Reading a Binder Interface on a Knr4/Smi1-like Domain

The surface that the binder covers is built mostly from strands and loops, with a little helix. It belongs to a Knr4/Smi1-like domain-containing protein from Archangiaceae, and the binder is a small protein of 78 residues. Everything here, structures and binding outcomes alike, is computed by a model that judges predicted interfaces; nothing is measured.

Target: MKIQWEPYLWTEPHPVDSQVLDQLEQQWKLKLPDLYRELVSTYQGMGPEPCAFNVGTGNDAFSVLLIVSADREKEAYSISRAHDVLSPHVPAGIFPFALTPGGEYLCFDYRNAPEQPRVVLVTAEMSIHPIADNFMSFMNSLYNG
Starting binder: PLSPRQRLAIKLAVRKFERKLYRALSGKGDATFVIRFPSDGDDDIIFEVRLRKDEDVDDDEIEEILEEFFAELREVIR

The predicted pose of the binder on its target:
Amino acid sequence: MKIQWEPYLWTEPHPVDSQVLDQLEQQWKLKLPDLYRELVSTYQGMGPEPCAFNVGTGNDAFSVLLIVSADREKEAYSISRAHDVLSPHVPAGIFPFALTPGGEYLCFDYRNAPEQPRVVLVTAEMSIHPIADNFMSFMNSLYNG
Amino acid sequence: PLSPRQRLAIKLAVRKFERKLYRALSGKGDATFVIRFPSDGDDDIIFEVRLRKDEDVDDDEIEEILEEFFAELREVIR
Repeated sequence: MKIQWEPYLWTEPHPVDSQVLDQLEQQWKLKLPDLYRELVSTYQGMGPEPCAFNVGTGNDAFSVLLIVSADREKEAYSISRAHDVLSPHVPAGIFPFALTPGGEYLCFDYRNAPEQPRVVLVTAEMSIHPIADNFMSFMNSLYNG
Repeated sequence: PLSPRQRLAIKLAVRKFERKLYRALSGKGDATFVIRFPSDGDDDIIFEVRLRKDEDVDDDEIEEILEEFFAELREVIR
């Protein structure tokens, strides 16, 4: 399945060096999936096409990768801000990486998979819904809506 | 009540128009879309758009984007 990454937060790509991701791993005390590191270093703040996915008996869409670099004007899309919003309301081991159009979070779930996290949706009600067993499977599940 | 197809179409519209809005702002502002679908019952869909822009951002372009968004929503819901 071929993913096309489209501009979302900016008109041009804003790539980051791997040191930014190393610092995030150190701060969160985890290993990020290798594919995610590859994609976010190039495509932070961008969104995939196709973007639709199934969750439970319904569906949703992958809007945009949260940005990992500091940016005052895009603070609402910062991965650190998203984690601050979520962390009081979800169990430890759940870390956001992307947004959906409804303002909900796609997250890595390390609770029962410390080396290769599952992908879950965290809803506005702070319910946690499984999507995929790992990030690669999640990305391969995206379809045209 | 909205079908799953209609809910996805609305989410895709929000995604599309948020991208258009960010392009029109060109780093001189910020926009946040929030949508809430009714869980059970007949409550309306709630849309909240928060917009911050500098004075030199073209208001007409922003308003045109929002008008297109709501026109698309009316077609999906119809």

The target's patch offers acids (Glu6, Glu49, Asp60, Glu73), aromatic rings (Tyr8, Tyr77) and small or flat spots (Ala52, Pro101, Gly102, Gly145). The binder lays its first helix across most of this and adds its first strand near Tyr77 and Gly102. Changes written with "p." are always in the binder. The starting binder is the first current lead.

1. Q: In the current lead, Lys11 forms a salt bridge with the target's Asp60 and a hydrogen bond to the backbone of Asn59. Glu18 hydrogen-bonds to Tyr8 and Tyr77, and Arg19 pairs with Glu6 and Glu49. Does p.Lys11Phe + p.Glu18Tyr + p.Arg19His disrupt the binder's association with the target?
A: Yes, association is predicted to be severely disrupted, and the current lead stays. The model finds no placement it trusts, so there are no new contacts to read. One likely factor is that Phe11 has no charge to offer Asp60.

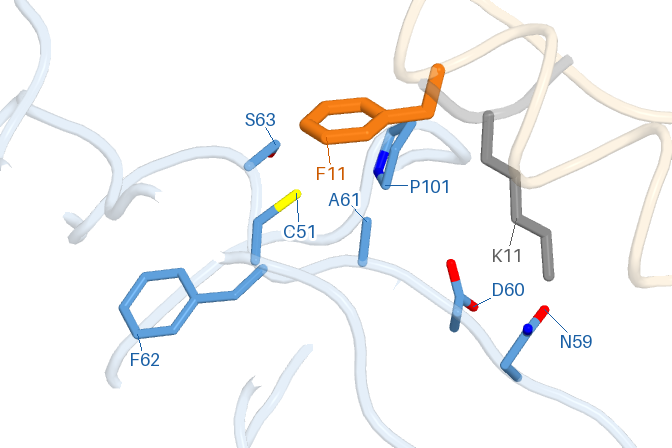
Close-up of p.Lys11Phe, with the old side chain gray, the new one orange and the target's residues, including Asn59, Asp60 and Pro101, blue. Each close-up shows one of several predicted models, with close polar atoms joined by dashes; a bond that most other predictions lack is treated as absent in the text.

2. Q: Arg15 pairs with the target's Glu49, hydrogen-bonds to the backbone of Pro48 and Phe62, and lies against Tyr8, Cys51 and Ser63. Asp30 only grazes Glu73 and Tyr77. What happens to binding of the target when the binder carries p.Arg15Ala + p.Asp30Glu?
A: Binding probably deteriorates, and by a large margin; the current lead stays. No reliable docking emerges. Ala15 is small and has no polar group, so it presumably cannot replace any of arginine's bonds, though the effect of Glu30 is not separated out.

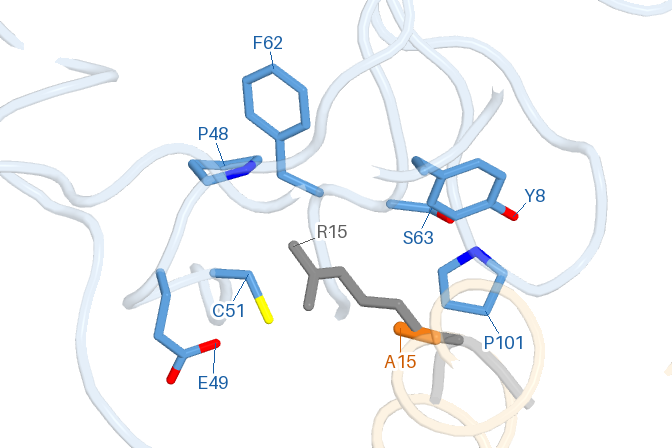
Close-up of p.Arg15Ala, with the target's Tyr8, Glu49, Phe62 and Ser63 among the residues drawn.

3. Q: Lys11 holds the target's Asp60 and the backbone of Asn59, while Asp30 and Val34 make only slight contact, with Glu73 and Tyr77 and with Gly102. After p.Lys11Arg + p.Asp30Asn + p.Val34Leu, does the binder bind the target more or less avidly?
A: Apparently neither; predicted binding looks unchanged, and the current lead stays. Arg11 repeats every contact of Lys11, and Asn30 and Leu34 still touch only lightly. Leu8 lets go of Asp60. The likely reason for the draw is that arginine keeps lysine's positive charge.

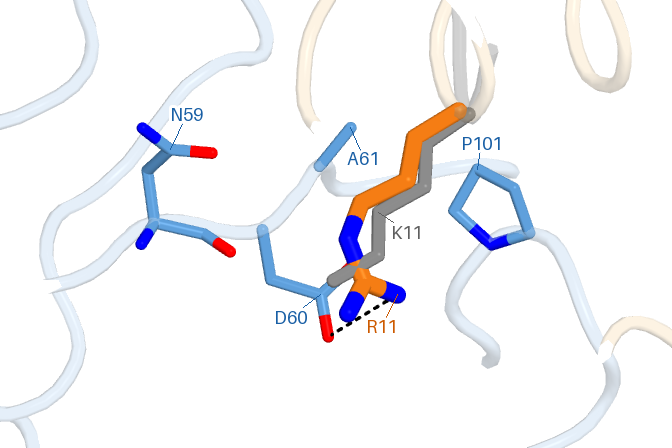
Close-up of p.Lys11Arg beside the target's Asn59, Asp60, Ala61 and Pro101.

4. Q: Leu12 rests on the target's Gly145, and Asp30 lightly touches Glu73 and Tyr77. Can you please tell me, is the p.Leu12Trp + p.Asp30Asn variant better, worse, or the same as the current lead for binding the target?
A: Worse, and by a wide predicted margin; the current lead stays. The model cannot place this binder with confidence. Asn30 is also present in design 3, which holds level, so suspicion falls on Trp12, perhaps too bulky for the space leucine fills.

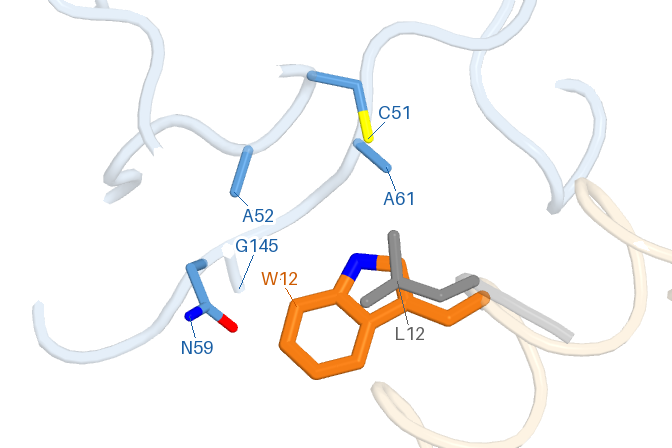
Close-up of p.Leu12Trp, with the target's Ala52, Asn59 and Gly145 among the residues drawn.

5. Q: Leu12 sits on the target's Gly145, Arg19 pairs with Glu6 and Glu49, and Arg23 has a faint contact with Thr11. Does p.Leu12Ser + p.Arg19Val + p.Arg23Leu disrupt the binder's association with the target?
A: Yes, association is predicted to be strongly disrupted, so the current lead stays. No dependable interface forms. Ser12 is smaller and more polar than leucine, which probably weakens the hold near Gly145, but the three changes cannot be told apart.

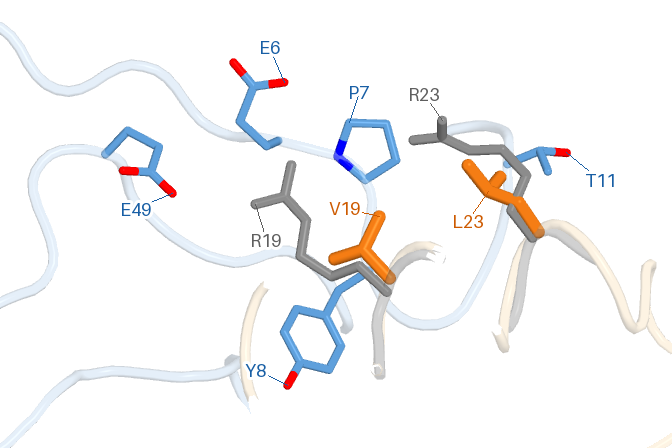
Close-up of p.Arg19Val and p.Arg23Leu, the variant laid onto the earlier design's pose, near the target's Glu6, Tyr8, Thr11 and Glu49.

6. Q: Val14 lies against the target's Pro101, Arg19 pairs with Glu6 and Glu49, and Thr32 lightly touches Tyr77. What happens to binding of the target when the binder carries p.Val14His + p.Arg19Gly + p.Thr32Glu?
A: Binding probably deteriorates, and the current lead stays. His14 keeps Pro101 and adds a hydrogen bond to its backbone. Arg23 now reaches the backbone of the target's Pro7 and Tyr8, but Gly19 merely grazes Tyr8 and Glu32 holds nothing. Glycine has no side chain to grip with, a plausible part of the loss.

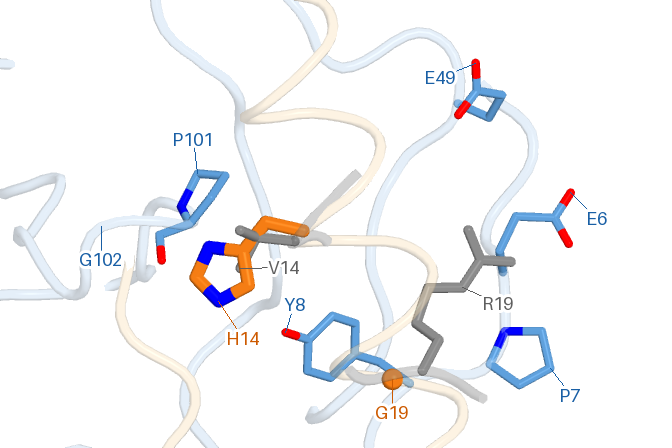
Close-up of p.Arg19Gly and p.Val14His, with the target's Glu6, Tyr8, Glu49 and Pro101 among the residues drawn.

7. Q: Leu12 covers the target's Gly145, Gly27 has no lasting contact with the target, and Asp30 lightly meets Glu73 and Tyr77. After p.Leu12Gly + p.Gly27Arg + p.Asp30Lys, does the binder bind the target more or less avidly?
A: Much less avidly, the model suggests, and the current lead stays. The predicted placement is too uncertain to yield contacts. Gly12 leaves no side chain to cover Gly145, which may contribute, though the other two changes are untested alone.

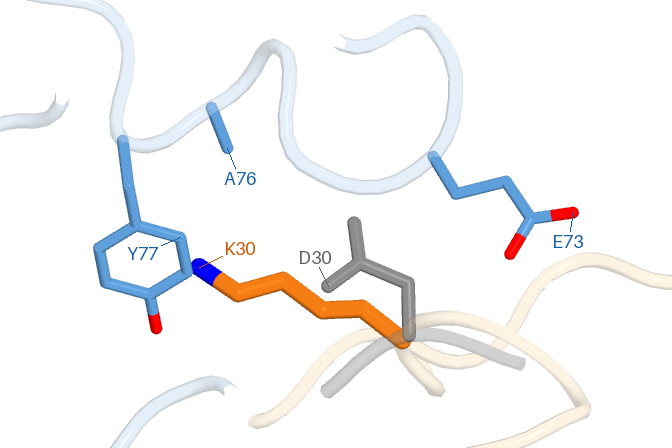
Close-up of p.Asp30Lys, the variant laid onto the earlier design's pose, near the target's Glu73, Ala76 and Tyr77.

8. Q: Leu8 nestles against the target's Ala52, Asn59 and Asp60, and Arg23 just reaches Thr11. Can you please tell me, is the p.Leu8Ser + p.Arg23Lys variant better, worse, or the same as the current lead for binding the target?
A: Worse, by prediction, so the current lead stays. The binder shifts on the surface. Ser8 hydrogen-bonds to the backbone of Asn59 but loses Ala52, and Lys23 touches nothing steadily. Leu12 leaves Gly145, while Arg7 gains a salt bridge with the target's Glu104. Serine probably gives too little nonpolar bulk here.

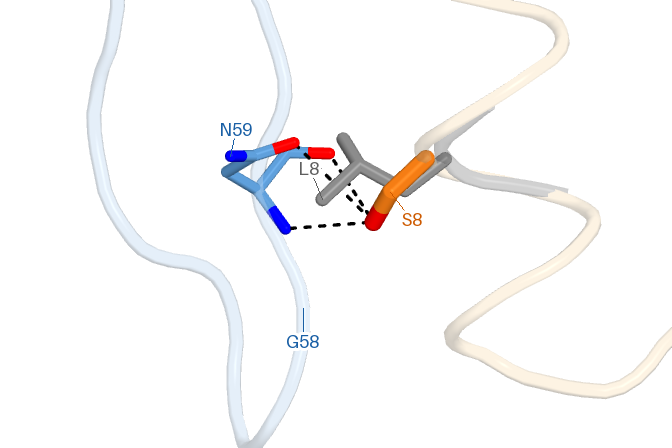
Close-up of p.Leu8Ser, the old binder laid onto the new pose, by the target's Gly58 and Asn59.

9. Q: Leu8 lies on the target's Ala52, Asn59 and Asp60, and Arg19 forms salt bridges with Glu6 and Glu49. Does p.Leu8Ala + p.Arg19Glu disrupt the binder's association with the target?
A: Yes, association is predicted to be badly disrupted; the current lead stays. No trustworthy arrangement appears. Glu19 would bring a negative charge towards two target acids, so repulsion is a likely cause, with the smaller Ala8 possibly adding to it.

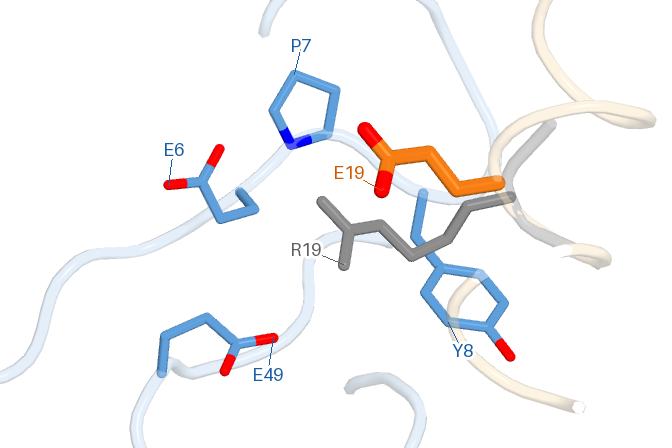
Close-up of p.Arg19Glu, the variant laid onto the earlier design's pose, near the target's Glu6, Pro7, Tyr8 and Glu49.

10. Q: Arg15 pairs with the target's Glu49 and bonds to the backbone of Pro48 and Phe62. Tyr22 lies against Leu9, Lys74 and Tyr77, with a hydrogen bond to Tyr77. What happens to binding of the target when the binder carries p.Arg15Asn + p.Tyr22Phe?
A: Binding probably stays level, and the current lead stays. Asn15 hydrogen-bonds to the target's Ser63 instead. Phe22 loses its bond to Tyr77 but gains contact with Tyr8, and Glu18 also drops Tyr77. The aromatic ring that Phe22 retains may offset part of the loss.

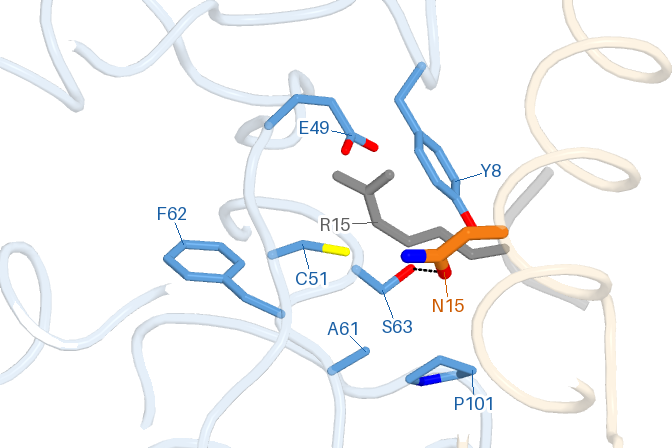
Close-up of p.Arg15Asn, with the target's Tyr8, Glu49, Ser63 and Pro101 among the residues drawn.

11. Q: Lys11 pairs with the target's Asp60 and bonds to the backbone of Asn59, while the backbone of Ala31 hydrogen-bonds to Tyr77. After p.Lys11Ile + p.Ala31Leu, does the binder bind the target more or less avidly?
A: Less avidly, it seems from the model, and the current lead stays. Ile11 keeps only Pro101, and Leu31 loses the bond to Tyr77 for a slight touch. Leu8 also leaves Asp60, and Arg15 leaves Tyr8. An uncharged side chain cannot pair with Asp60, which probably costs something.

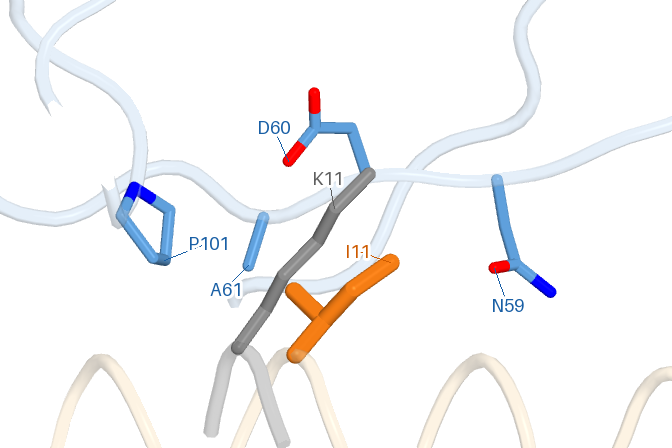
Close-up of p.Lys11Ile beside the target's Asn59, Asp60, Ala61 and Pro101.

12. Q: Lys11 forms its salt bridge with the target's Asp60, Lys28 has no steady contact, and Arg52 slightly touches Glu73. Can you please tell me, is the p.Lys11Asp + p.Lys28Gln + p.Arg52Leu variant better, worse, or the same as the current lead for binding the target?
A: Worse, with a large predicted drop, and the current lead stays. The model gives no firm docking. Asp11 would face Asp60 with a like charge, so repulsion is the likeliest single reason.

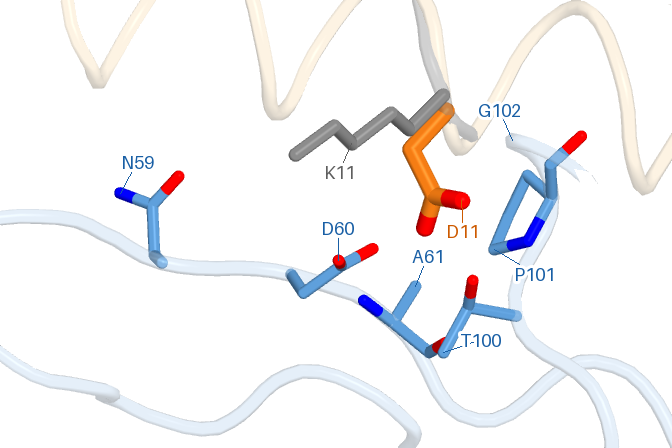
Close-up of p.Lys11Asp, the variant laid onto the earlier design's pose, with the target's Asn59, Asp60 and Pro101 among the residues drawn.

13. Q: Arg19 pairs with the target's Glu6 and Glu49, bonds to the backbone of Pro7 and lies on Tyr8, while Asp30 lightly touches Glu73 and Tyr77. Does p.Arg19Leu + p.Asp30Thr disrupt the binder's association with the target?
A: No, association is predicted to be promoted, and this design becomes the current lead. Leu19 keeps only Tyr8, and Thr30 has no steady contact. Elsewhere, the backbone of Pro4 bonds to Asn59, and Lys11 adds a salt bridge with Glu104 while trading the backbone of Asn59 for that of Pro101. The extra charge pairing may help, but the contacts don't fully explain the gain.

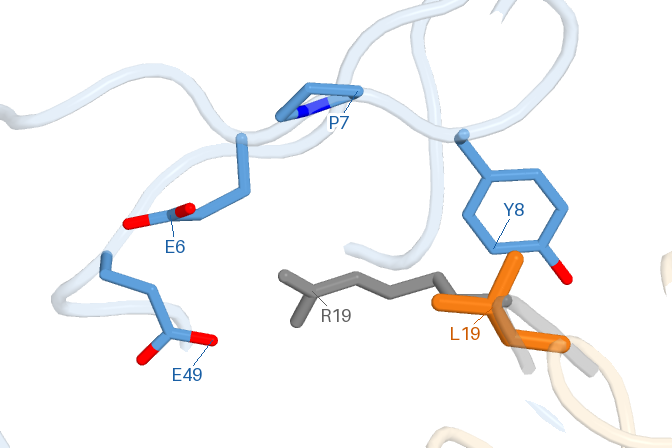
Close-up of p.Arg19Leu near the target's Glu6, Pro7, Tyr8 and Glu49.

14. Q: In the new lead, the backbone of Pro4 bonds to the target's Asn59, Lys11 pairs with Asp60 and Glu104, and Val34 lightly touches Gly102. What happens to binding of the target when the binder carries p.Pro4Asn + p.Lys11Arg + p.Val34Lys?
A: Binding probably improves, and all three changes carry forward in the current lead. Asn4 keeps the backbone bond and adds a side-chain bond to the backbone of Thr57. Arg11 keeps Asp60 and regains the backbone of Asn59, but gives up Glu104 and Pro101. Lys34 still only skims Gly102. Asparagine's polar side chain may help, though no change is isolated.

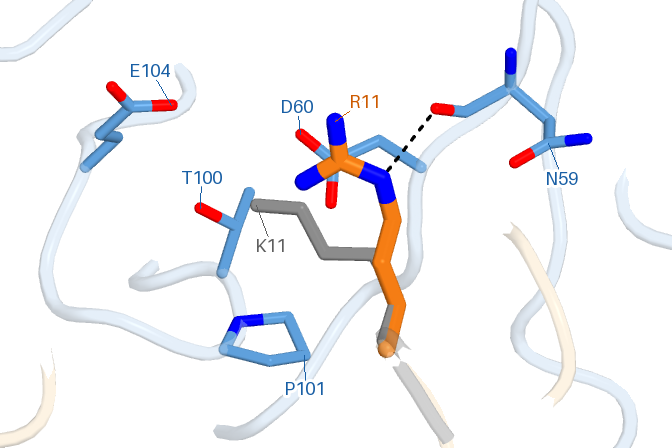
Close-up of p.Lys11Arg, with the target's Asn59, Asp60, Pro101 and Glu104 among the residues drawn.

15. Q: Leu8 now lies on the target's Ala52, Asn59 and Gly145, and Arg11 pairs with Asp60 and bonds to the backbone of Asn59. After p.Leu8Val + p.Arg11Ile, does the binder bind the target more or less avidly?
A: Far less avidly, it seems from the prediction, and the current lead stays. The binder moves, Val8 keeps only Gly145, and Ile11 rests on Asp60, Ala61 and Pro101. Asn4 loses its bonds to Thr57 and Asn59. The missing charge at position 11 is a probable contributor.

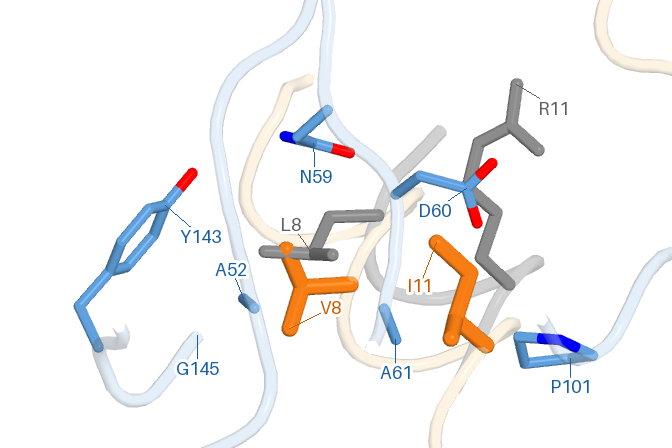
Close-up of p.Arg11Ile and p.Leu8Val, with the target's Ala52, Asn59, Asp60 and Gly145 among the residues drawn.

16. Q: Leu8 covers the target's Ala52, Asn59 and Gly145, Arg11 pairs with Asp60, and Glu18 bonds to the backbone of Gly102 and lies on Pro101. Can you please tell me, is the p.Leu8Gln + p.Arg11Leu + p.Glu18Arg variant better, worse, or the same as the current lead for binding the target?
A: Worse, and far worse by prediction; the current lead stays. The binder docks differently. Gln8 finds no steady contact, Leu11 moves to Gly102 and Gly103, and Arg18 takes over Asp60 and the backbone of Asn59. The relocated positive charge may favor this poorer arrangement.

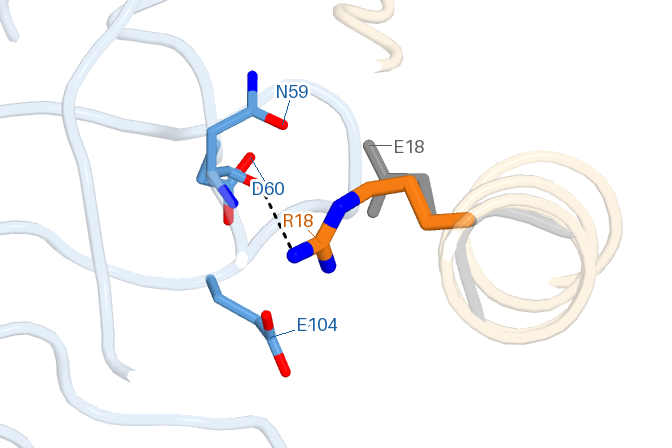
Close-up of p.Glu18Arg, the old binder laid onto the new pose, near the target's Asn59, Asp60 and Glu104.

17. Q: Arg7 slightly touches the target's Asn59, and Leu19 rests on Tyr8. Does p.Arg7Glu + p.Leu19Ile disrupt the binder's association with the target?
A: No, association is predicted to be unaffected, and the current lead stays. Glu7 still has only a slight touch on Asn59, Ile19 rests on Tyr8 as before, and Tyr22 now meets Tyr8 too. Leucine and isoleucine are alike in size and greasiness, which fits the draw.

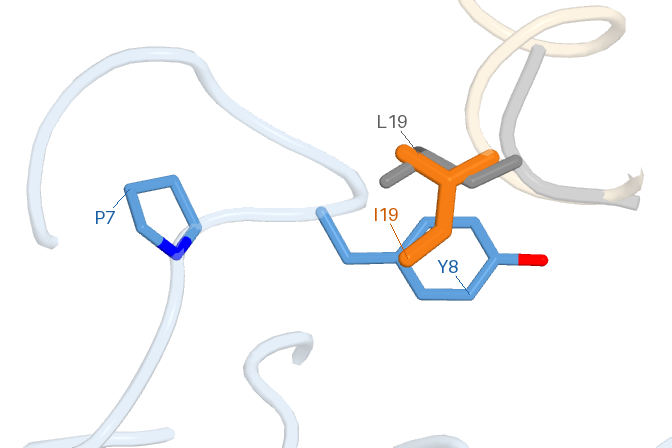
Close-up of p.Leu19Ile beside the target's Pro7 and Tyr8.

18. Q: Glu18 bonds to the backbone of the target's Gly102 and lies on Pro101, while Leu19 rests on Tyr8. What happens to binding of the target when the binder carries p.Glu18Ala + p.Leu19Arg?
A: Binding probably improves, and both changes enter the current lead. Ala18 settles on Tyr8. Arg19 also lies there, pairs with Glu6 and bonds to the backbone of Pro7. Thr30 now bonds to the backbone of Glu73, though Asn4 loses its backbone bond to Asn59 and Tyr22 its bond to the backbone of Leu9. The regained charge pairing with Glu6 is a likely help.

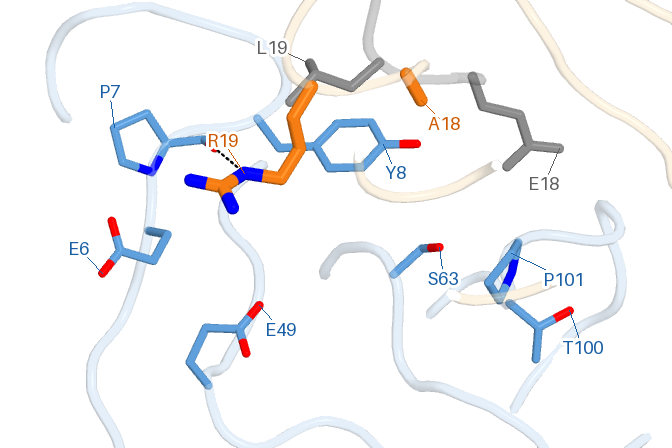
Close-up of p.Leu19Arg and p.Glu18Ala, with the target's Glu6, Tyr8, Glu49 and Pro101 among the residues drawn.

Design 18 is the overall best, and its predicted binding is far better than that of the starting binder. It carries Asn4, Arg11, Ala18, Thr30 and Lys34, with arginine once more at position 19.

Final binder: PLSNRQRLAIRLAVRKFARKLYRALSGKGTATFKIRFPSDGDDDIIFEVRLRKDEDVDDDEIEEILEEFFAELREVIR

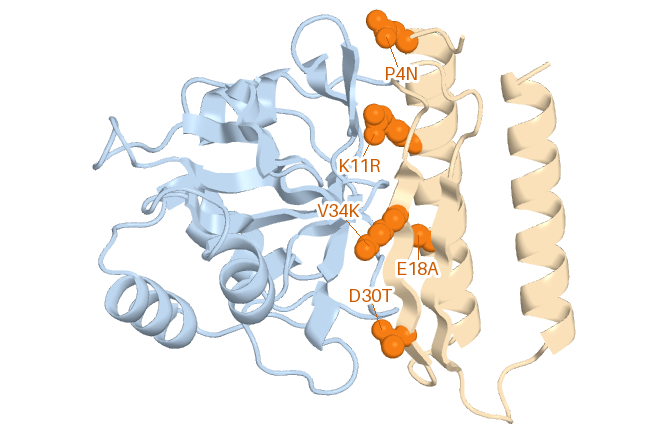
The whole final complex, with the target pale blue, the binder pale orange and the side chains that differ from the start shown as orange spheres.

What this target wants from a binder

The predictions favor a first helix that joins positive charge to nonpolar bulk. Position 11 wants lysine or arginine to meet the target's Asp60; every uncharged or acidic replacement tried there falls, always alongside other changes. Positions 8 and 12 favor leucine near Ala52 and Gly145. Smaller or polar side chains at either, and tryptophan at 12, appear only in designs that lose.

Position 19 is more forgiving. Arginine can reach Glu6, yet leucine and isoleucine on Tyr8 also serve in some settings; glycine and glutamate look unwise. Position 15 suits arginine near Glu49, but asparagine holds level in one pairing, so that charge is not strictly required. At 22, an aromatic ring seems enough. Alanine at 18 and asparagine at 4 come with gains, but neither is proven alone.

On the first strand, threonine at 30 sits well in the final design, and alanine at 31 keeps a backbone bond to Tyr77. Above all, the predictions advise against placing acids opposite the target's acids, or trimming the leucines that cover its small residues.